# Mutations at the interface of a nanobody with a Nocardia DUF4873 protein

The target is a DUF4873 domain-containing protein from Nocardia, possibly a single domain of it: MRRHGRPKPHHFDITVAADRHPDHDYTGPAVLDLPGAEYSVLATLTGHLDPIDGRYHWYGRLDPTETTTLPEPTRASAFLVLPGREPAAAHLTERDPWGNLRVTGIGTPPFALEA

The starting binder is a 115-residue nanobody: QVQLVESGGGLVQAGGSLRLSCAASGFTISSYSMYWYRQAPGKEREWVAAIGQSGSWIEYADSVKGRFTISRDNAKNTVYLQMNSLKPEDTAVYYCYVYISGDYWGQGTQVTVSA

Computed backbone of the complex, before any changes:
């Protein structure tokens, strides 16, 4: 139902496993964990194995909830926490006019990779 | 200046219990998520549990879920790991961890579970 009019990764760089949503690997609740502050967000995340550096690159968008106003991105340490998963180190890159944050990371993503 | 000191490890029979403590100094844990990791001989360090700044979220590795309980006492600047129903596979050095502007690890406390 969602995903209307958004740019997405339409090409299949790697076809090891198909996800239920080829445009992203996770959509759901998350906590953005910053020093002194925690934010409940809706995370839309994806990633790929980068052929140049051989590492998994993940990225996406964090949407505020009705009760959450997200901060301006900083260089401070950030973690993204998904239910049942080890918190993953994250970088916040920019905030759009709607208050969404862009997030990136390298290495083990916060979401499960399908076997 | 930032220090984490684990205690409470020891030798215990399978099915037994231990409570680990992590006393923090040089910073106030109330502003940070806190983590337990463990490393068994010949294995890579693995995440065990994490707890949010106010305890608002808690996550466990699948291998310890239901047996281990992480908690925090911000007034005492201390994090705990209650370990019940211990198995020989839980034998490891247990480390407390926090990320501030870098990684901070305790010296670790040995837990040995005999059959």
């Amino acid at each position: 139902m969602r995903r209307h009019g958004r740019p997405k990764p339409h090409h299949f760089d790697i076809t090891v496993a198909a996800d239920r949503h080829p445009d992203h690997d996770y959509t759901g609740p998350a906590v953005l964990d910053l020093p002194g502050a925690e934010y409940s967000v809706l995370a839309t995340l994806t990633g790929h194995l980068d052929p140049i550096d051989g590492r998994y690159h993940w990225y996406g968008r964090l949407d505020p909830t009705e009760t959450t106003t997200l901060p301006e991105p900083t260089r401070a340490s950030a973690f993204l926490v998904l239910p049942g998963r080890e918190p993953a180190a994250a970088h916040l890159t920019e905030r759009d006019p709607w208050g969404n944050l862009r997030v990136t990371g390298i290495g083990t993503p916060p979401f499960a990779l399908e076997a | 200046q930032v220090q984490l000191v684990e205690s409470g490890g020891g030798l215990v029979q399978a099915g037994g219990s231990l409570r680990l403590s992590c006393a923090a100094s040089g910073f106030t844990i109330s502003s940070y998520s806190m983590y337990w990791y463990r490393q068994a001989p010949g294995k890579e360090r693995e995440w065990v549990a994490a707890i949010g700044q106010s305890g608002s979220w808690i996550e466990y590795a699948d291998s310890v879920k239901g047996r281990f309980t992480i908690s925090r006492d911000n007034a005492k600047n201390t994090v705990y790991l209650q370990m019940n129903s211990l198995k020989p596979e839980d034998t490891a050095v247990y480390y407390c961890y926090v990320y501030i502007s870098g990684d901070y690890w305790g010296q670790g406390t040995q837990v040995t579970v005999s059959a």

The site spans two stretches of the target. One runs from Val31 to Glu38, where strands bearing the acidic Asp33 and Glu38 flank a turn at Pro35 and Gly36. The other runs from Ser77, through the hydrophobic strand residues Phe79 and Val81, into a loop that includes Glu86 and Pro87. The binder meets them with all three CDRs and its framework residues Tyr37 and Trp47. Numbering is sequential along each chain and follows no antibody scheme.

All structures and outcomes here come from a structure prediction model, and real binding may differ. Each candidate is made by mutating the incumbent, the best binder so far, and is compared with it.

## Candidate 1: Gln53 to Tyr

Binder Gln53, in CDR2, hydrogen-bonds to target Asp33 and to the backbone of Leu34, Gly36 and Ala37, while resting against Gly36 and Glu38. With tyrosine in its place, the candidate underperforms in silico and is set aside. The ring lies along target Gly36 to Glu38 and keeps the Gly36 bond, but those to Asp33, Leu34 and Ala37 disappear. Binder Trp57 also trades target Val31 for Asp33 and Glu38. The added packing apparently does not repay these losses.

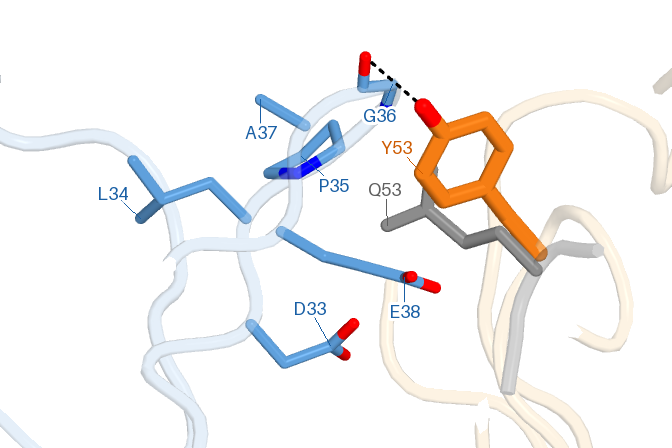
Gln53 to Tyr beside target Asp33 to Glu38, with the old side chain gray, the new one orange and the target's residues blue. The close-ups each come from a single predicted structure, whose polar contacts are dashed; the description keeps to bonds found in a majority of the models.

## Candidate 2: Ser54 to Lys and Tyr97 to Trp

Binder Ser54, in CDR2, only grazes target Glu38, and Tyr97, in CDR3, is similarly marginal at target Phe79. The pair is predicted to stabilize the complex, and this candidate becomes the incumbent. Trp97 now sits against Phe79, as a larger aromatic ring plausibly would, while Lys54 finds no lasting partner. The aromatic contact is the more visible explanation, although neither mutation is tested alone.

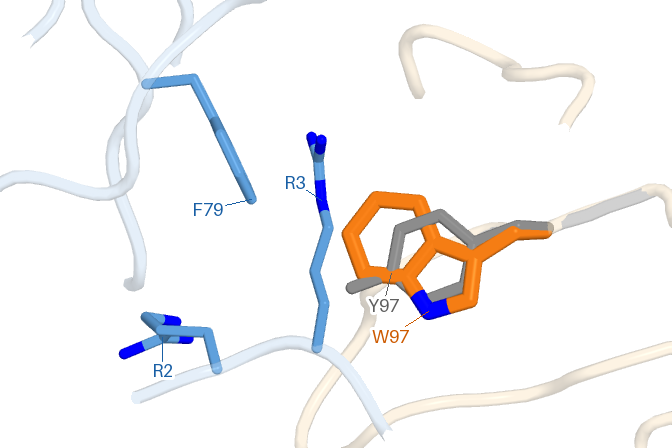
An overlay of Tyr97 to Trp, with target Phe79, Arg2 and Arg3.

## Candidate 3: Ser33 to Phe

Binder Ser33, in CDR1, hydrogen-bonds to target Asp33. Phenylalanine here gives a far poorer predicted binder, which is dropped. The model cannot place it reliably on the target. The ring offers the carboxylate no donor and probably needs more room than the position allows.

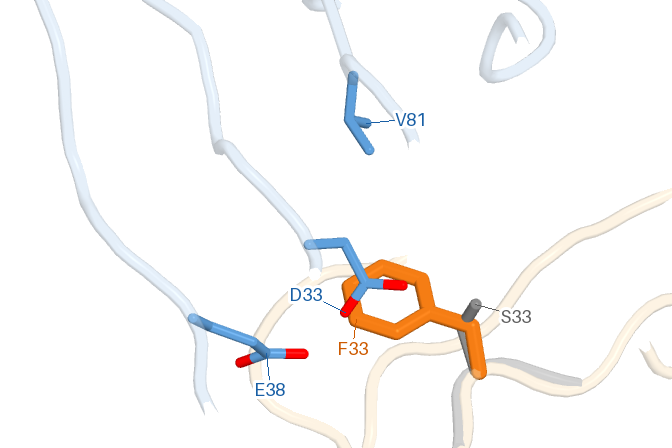
An overlay of Ser33 to Phe, with target Asp33, Glu38 and Val81.

## Candidate 4: Tyr32 to Arg and Gly52 to Ser

Binder Tyr32, in CDR1, leans on target Pro35, and Gly52, in CDR2, lies just within reach of target Glu38. These mutations are predicted to destabilize the complex severely, so the incumbent stands. No convincing arrangement emerges. Losing the ring against proline could be responsible, as could adding a side chain where glycine had none.

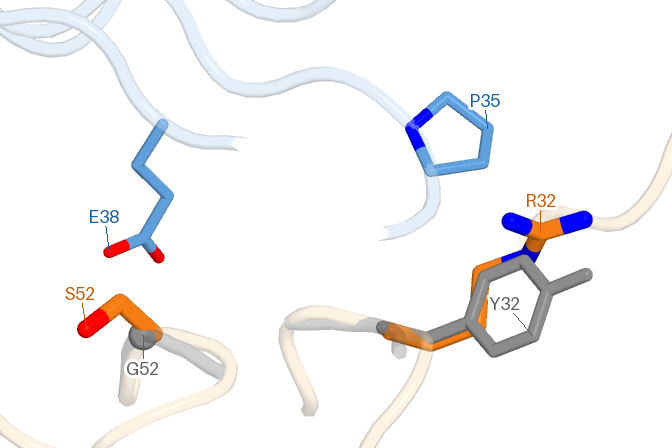
An overlay of Tyr32 to Arg and Gly52 to Ser, with target Pro35 and Glu38.

## Candidate 5: Ser33 to Asn

Asparagine, polar and modest in size, replaces the binder serine that bonds to target Asp33. The candidate underperforms badly in silico and is discarded. The nanobody docks differently, with Asn33 bonding to target Thr65. Polarity alone seems insufficient, and the original arrangement may depend on serine's short reach.

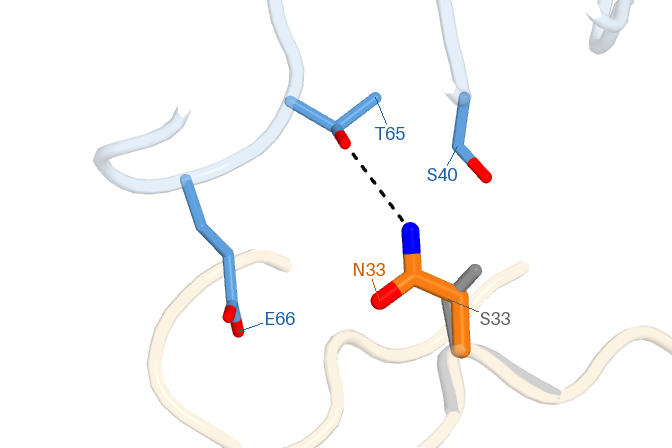
An overlay of Ser33 to Asn, with target Ser40, Thr65 and Glu66.

## Candidate 6: Ile100 to His

Binder Ile100, in CDR3, has no consistent contact with the target. Histidine leaves predicted binding essentially unchanged, and isoleucine stays. The new side chain also finds no regular partner, which probably explains the indifference.

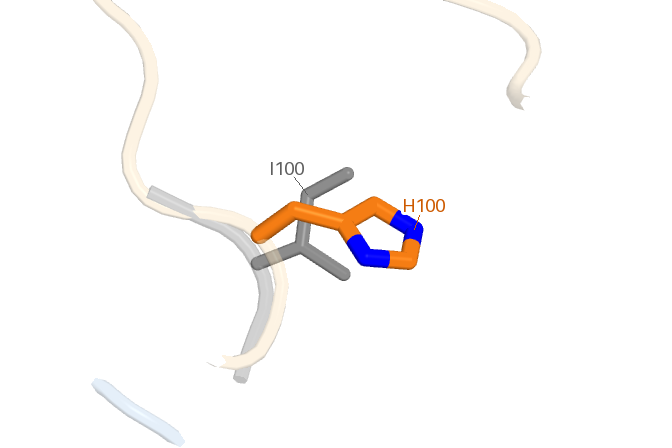
Ile100 to His, with no target residue near enough to be drawn.

## Candidate 7: Ser33 to Tyr and Glu59 to Leu

Binder Ser33 bonds to target Asp33, while Glu59, in CDR2, lies against target Pro83 and bonds to the Gly84 backbone. The result is a much poorer predicted binder and is not kept. Its position on the target is uncertain. Bulk at 33 could suffice, given the phenylalanine result, but leucine also lacks the polar group that held Gly84.

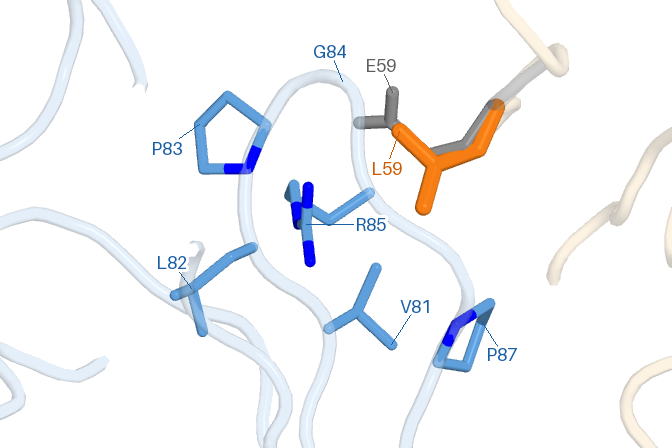
An overlay of Glu59 to Leu, with target Val81 to Arg85 and Pro87.

## Candidate 8: Gln53 to Tyr

The binder now carries Lys54 and Trp97, and Gln53 still bonds to target Asp33 and the backbone around Gly36. In this background, tyrosine outperforms glutamine in silico, and the candidate becomes the incumbent.

As before, the ring covers target Gly36 to Glu38 and bonds to the Gly36 backbone. This time, however, binder Lys54 settles against Glu38, and Trp57 reaches target Asp33 without releasing Val31. These neighboring contacts may explain the reversal. A mutation's predicted value can evidently depend on the sequence around it.

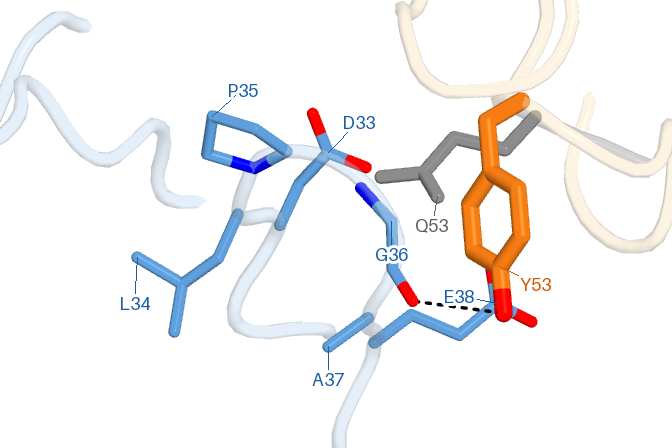
Gln53 to Tyr, shown with target Asp33 to Glu38.

## Candidate 9: Ser56 to Arg and Trp57 to Thr

In CDR2, binder Ser56 bonds to target Glu38, and Trp57 spans target Val31, Asp33, Val81 and Pro87. A large destabilization of the complex is predicted, and the pair is rejected. The model settles on no dependable binding mode. Threonine is probably too small to bridge both stretches of the site, although arginine may share the blame.

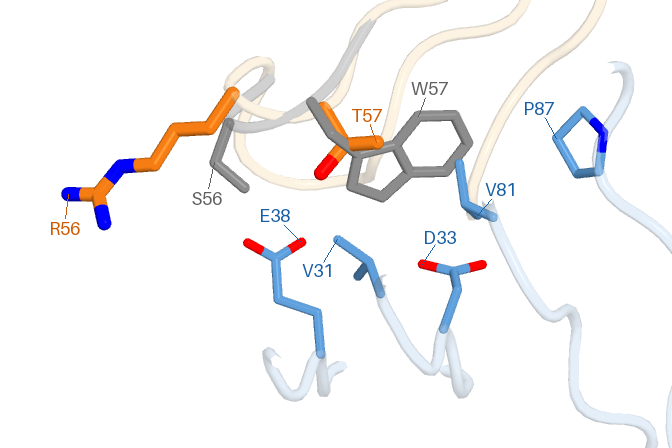
An overlay of Ser56 to Arg and Trp57 to Thr, with target Val31, Asp33, Glu38, Val81 and Pro87.

## Candidate 10: Tyr53 to Asn

Binder Tyr53 covers target Gly36 to Glu38 and bonds to the Gly36 backbone. Asparagine makes a poorer predicted binder, so tyrosine remains. The amide bonds to target Asp33 and the Leu34 and Ala37 backbone, much as glutamine did, but gives up the Gly36 bond and the packing against Ala37. Elsewhere, binder Tyr35 reaches target Phe79, and the Lys54 backbone bonds to Glu38. Extra hydrogen bonds seemingly cannot replace tyrosine's fit here.

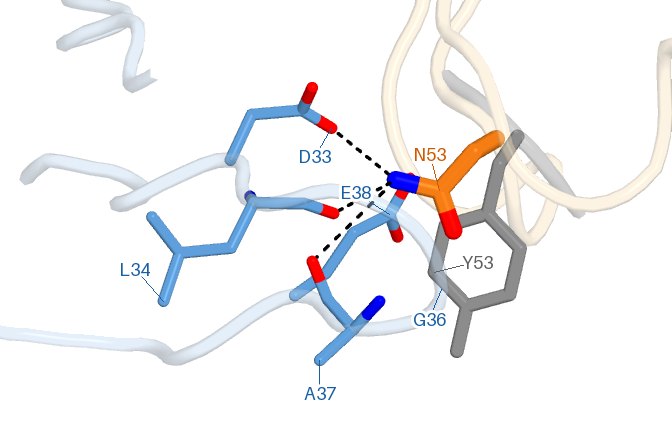
An overlay of Tyr53 to Asn, with target Asp33, Leu34 and Gly36 to Glu38.

## Candidate 11: Tyr35 to Arg and Tyr99 to Lys

Binder Tyr35, in CDR1, rests on target Pro87, and Tyr99, in CDR3, on target Ser77 and Phe79. The candidate is a better predicted binder and takes over as the incumbent.

Arg35 keeps the Pro87 contact, extends to Phe79, forms a salt bridge with target Glu86 and bonds to the Pro87 backbone. Arginine suits such a place, since its long chain can lie against rings while its charged tip meets an acid. Lys99 preserves its predecessor's contacts, and the backbone of binder Ile100 gains a bond to Ser77. Arg35 looks the likelier contributor, but the mutations are not separated.

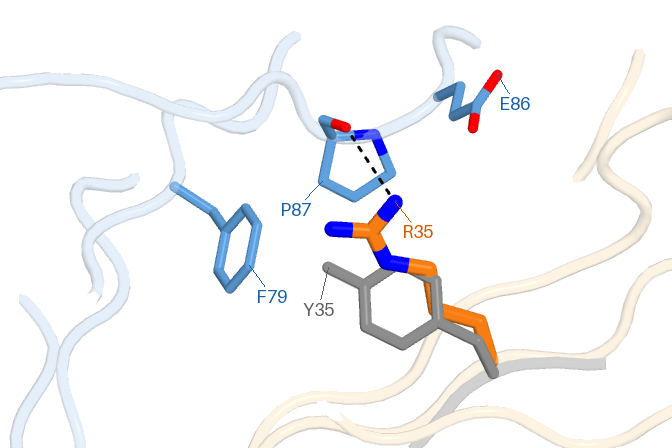
Tyr35 to Arg, with target Phe79, Glu86 and Pro87.

## Candidate 12: Glu59 to Phe and Trp97 to Ile

Binder Glu59 holds the target loop at Pro83 and Gly84, and Trp97 lies against target Phe79. In silico, the double mutant underperforms by a wide margin and is abandoned. Its docking is unresolved. Phenylalanine cannot make glutamate's hydrogen bond and isoleucine is much smaller than tryptophan, so either change might be responsible.

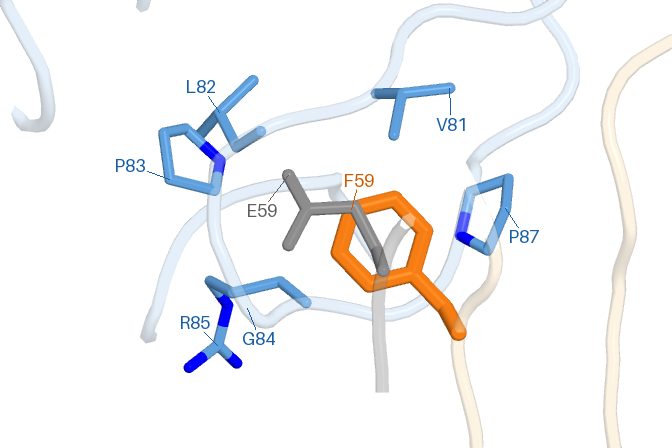
Glu59 to Phe, with target Val81 to Arg85 and Pro87.

## Candidate 13: Tyr53 to His

A smaller ring replaces binder Tyr53, which covers target Gly36 to Glu38 and bonds to Gly36. Histidine is predicted to destabilize the complex and is not adopted. It touches the same residues but lacks the hydrogen bond, and binder Lys54 loses contact with Glu38. A ring alone appears not to be enough.

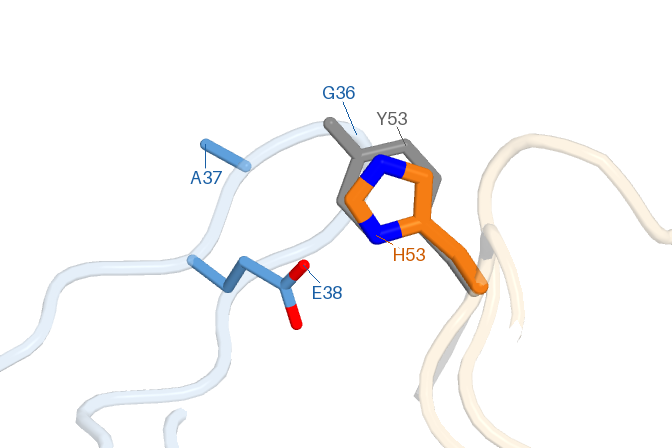
Tyr53 to His, with target Gly36, Ala37 and Glu38.

## Candidate 14: Ser33 to Arg

Arginine puts a positive charge where binder Ser33 bonds to the negative target Asp33. The candidate is a markedly poorer predicted binder, leaving the incumbent in place. The model finds no credible placement. As with the other replacements at 33, a larger side chain probably does not fit, even with a complementary charge.

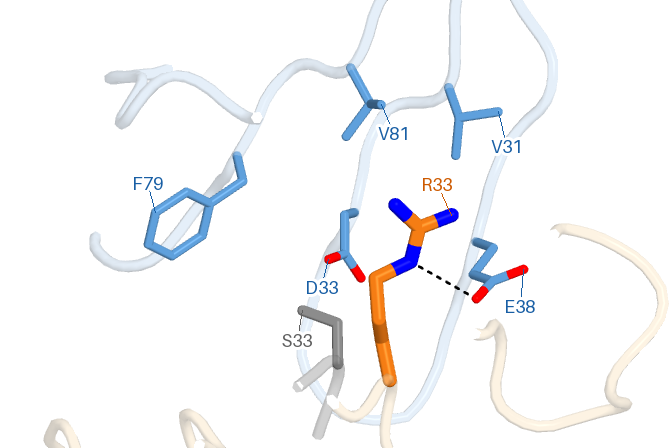
Ser33 to Arg, with target Val31, Asp33, Glu38, Phe79 and Val81.

## Candidate 15: Tyr53 to Asn and Ser56 to Asp

Binder Tyr53 lies over target Gly36 to Glu38, and Ser56 bonds to Glu38. This combination underperforms in silico and goes no further. Asn53 loses the Gly36 bond and the Ala37 contact, Asp56 brings a negative charge close to Glu38, and binder Lys54 slips off that glutamate while Trp57 moves against it. Repulsion is plausible, but asparagine alone was already unfavorable in an earlier incumbent.

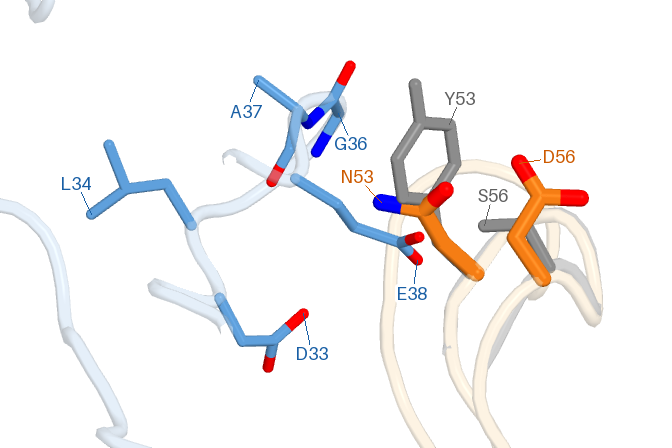
Tyr53 to Asn and Ser56 to Asp, with target Asp33, Leu34 and Gly36 to Glu38.

## Candidate 16: Tyr53 to Trp and Trp57 to Lys

Binder Tyr53 covers target Gly36 to Glu38, while Trp57 contacts target Val31, Asp33, Val81 and Pro87 and bonds to Glu38. Together the mutations are predicted to destabilize the complex greatly, and neither is retained. No trustworthy complex is obtained. Lysine probably cannot replace the broad indole surface, and tryptophan may also fit badly at 53.

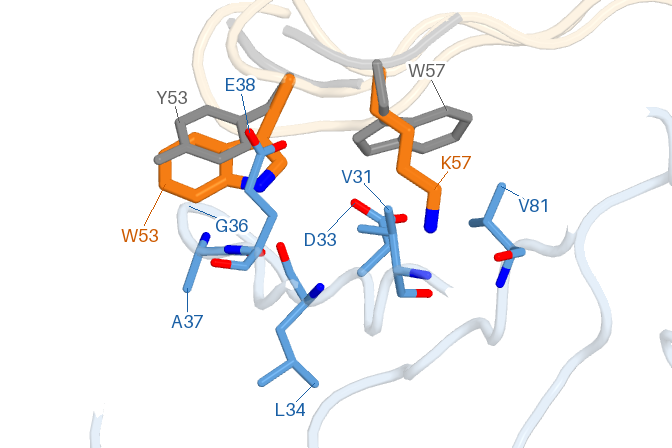
An overlay of Tyr53 to Trp and Trp57 to Lys, with target Val31, Asp33, Gly36 to Glu38 and Val81.

## Candidate 17: Ser33 to Tyr and Tyr53 to Asn

Binder Ser33 bonds to target Asp33, and Tyr53 to the target Gly36 backbone. The candidate falls far below the incumbent as a predicted binder and is dropped. Its orientation is left undetermined. Since earlier Asn53 candidates still docked, the bulky residue at 33 is the stronger suspect.

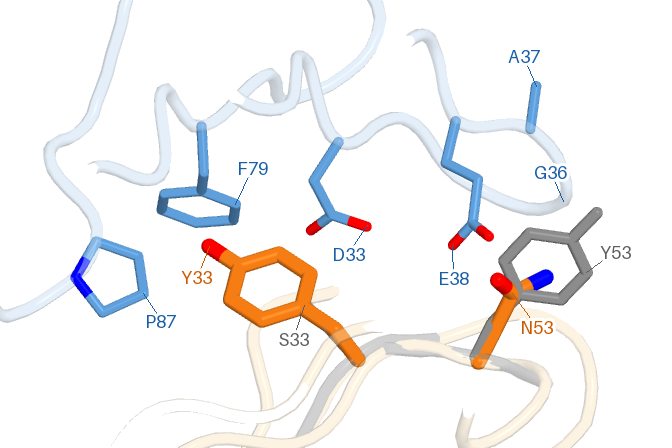
An overlay of Ser33 to Tyr and Tyr53 to Asn, with target Asp33, Gly36 to Glu38, Phe79 and Pro87.

## Candidate 18: Tyr53 to Thr and Ser56 to Tyr

Binder Tyr53 lines target Gly36 to Glu38, and Ser56 offers its hydroxyl to Glu38. The pair underperforms heavily in silico, and the incumbent holds. Thr53 bonds to Glu38 but leaves Gly36 and Ala37, while Tyr56 merely brushes Glu38. Binder Lys54 loses its contact there, and Trp57 exchanges its hydrogen bond for packing. Uncovering the turn and disturbing the contacts around Glu38 probably both matter.

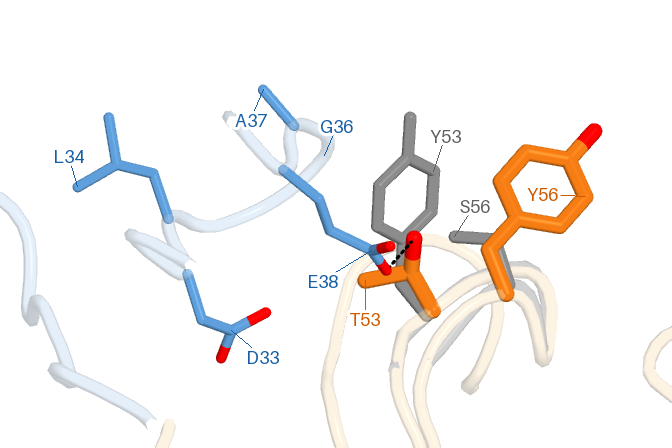
Tyr53 to Thr and Ser56 to Tyr, with target Asp33, Leu34 and Gly36 to Glu38.

## Candidate 19: Gly52 to Arg and Glu59 to Tyr

Binder Gly52 sits at the edge of target Glu38, and Glu59 engages target Pro83 and Gly84. The complex is predicted to be strongly destabilized, so the candidate is rejected. The model gives no reliable docking. Arginine may crowd the space that glycine leaves, or tyrosine may fail to hold the Gly84 backbone.

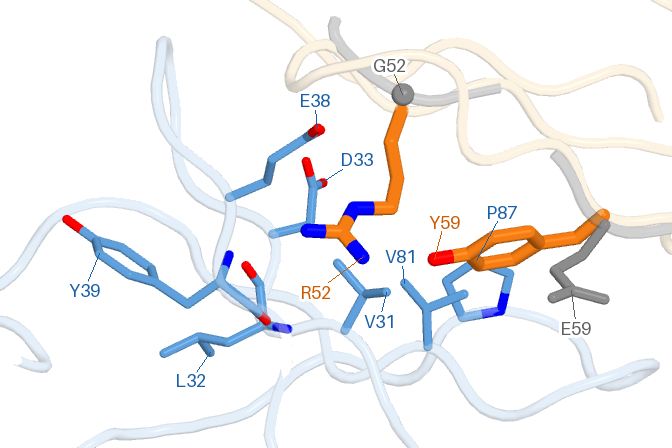
An overlay of Gly52 to Arg and Glu59 to Tyr, with target Val31 to Asp33, Glu38, Val81 and Pro87.

## The resulting design

The best design is candidate 11, which combines Tyr35 to Arg, Gln53 to Tyr, Ser54 to Lys, Tyr97 to Trp and Tyr99 to Lys. It is a far better predicted binder than the starting nanobody, and its interface is modelled with confidence.

Its sequence is: QVQLVESGGGLVQAGGSLRLSCAASGFTISSYSMRWYRQAPGKEREWVAAIGYKGSWIEYADSVKGRFTISRDNAKNTVYLQMNSLKPEDTAVYYCWVKISGDYWGQGTQVTVSA

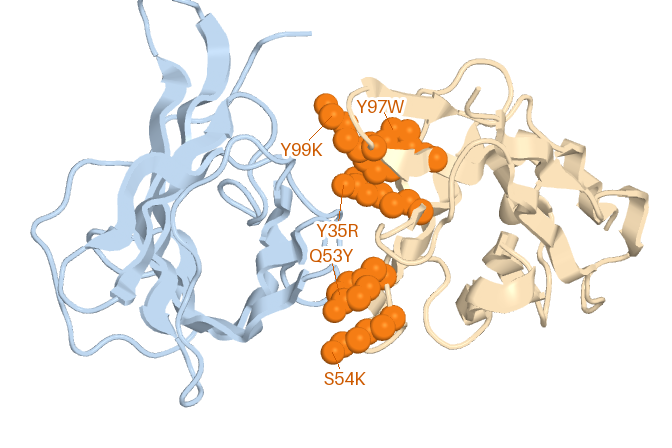
The final complex, with the target pale blue, the binder pale orange and the side chains that differ from the start as orange spheres.

## What the target wants from a binder

Along the first stretch, the predictions favor a small serine at binder position 33, facing target Asp33. They favor tyrosine at 53, covering target Gly36 to Glu38 and bonding to the backbone, though only with Lys54 and Trp97 present. Binder Lys54, Ser56 and Trp57 surround target Glu38, and the broad ring of Trp57 bridges to the second stretch.

There, the favored design places a long, positive arginine at 35 against target Glu86 and Pro87, Trp97 and Lys99 against target Phe79, and a polar Glu59 at the target Gly84 backbone. Support for these residues, as for those at 54, 56 and 57, comes only from paired mutations. Binder Ser31, Tyr32, Tyr37, Trp47 and Ala50 keep their starting contacts, while the side chain at 100 appears to matter little.

The clearest things to avoid are a larger residue at 33 and a smaller substitute for Tyr53. More tentatively, the predictions disfavor replacing Trp57 or Glu59, adding a side chain at Gly52, and placing an acid beside target Glu38.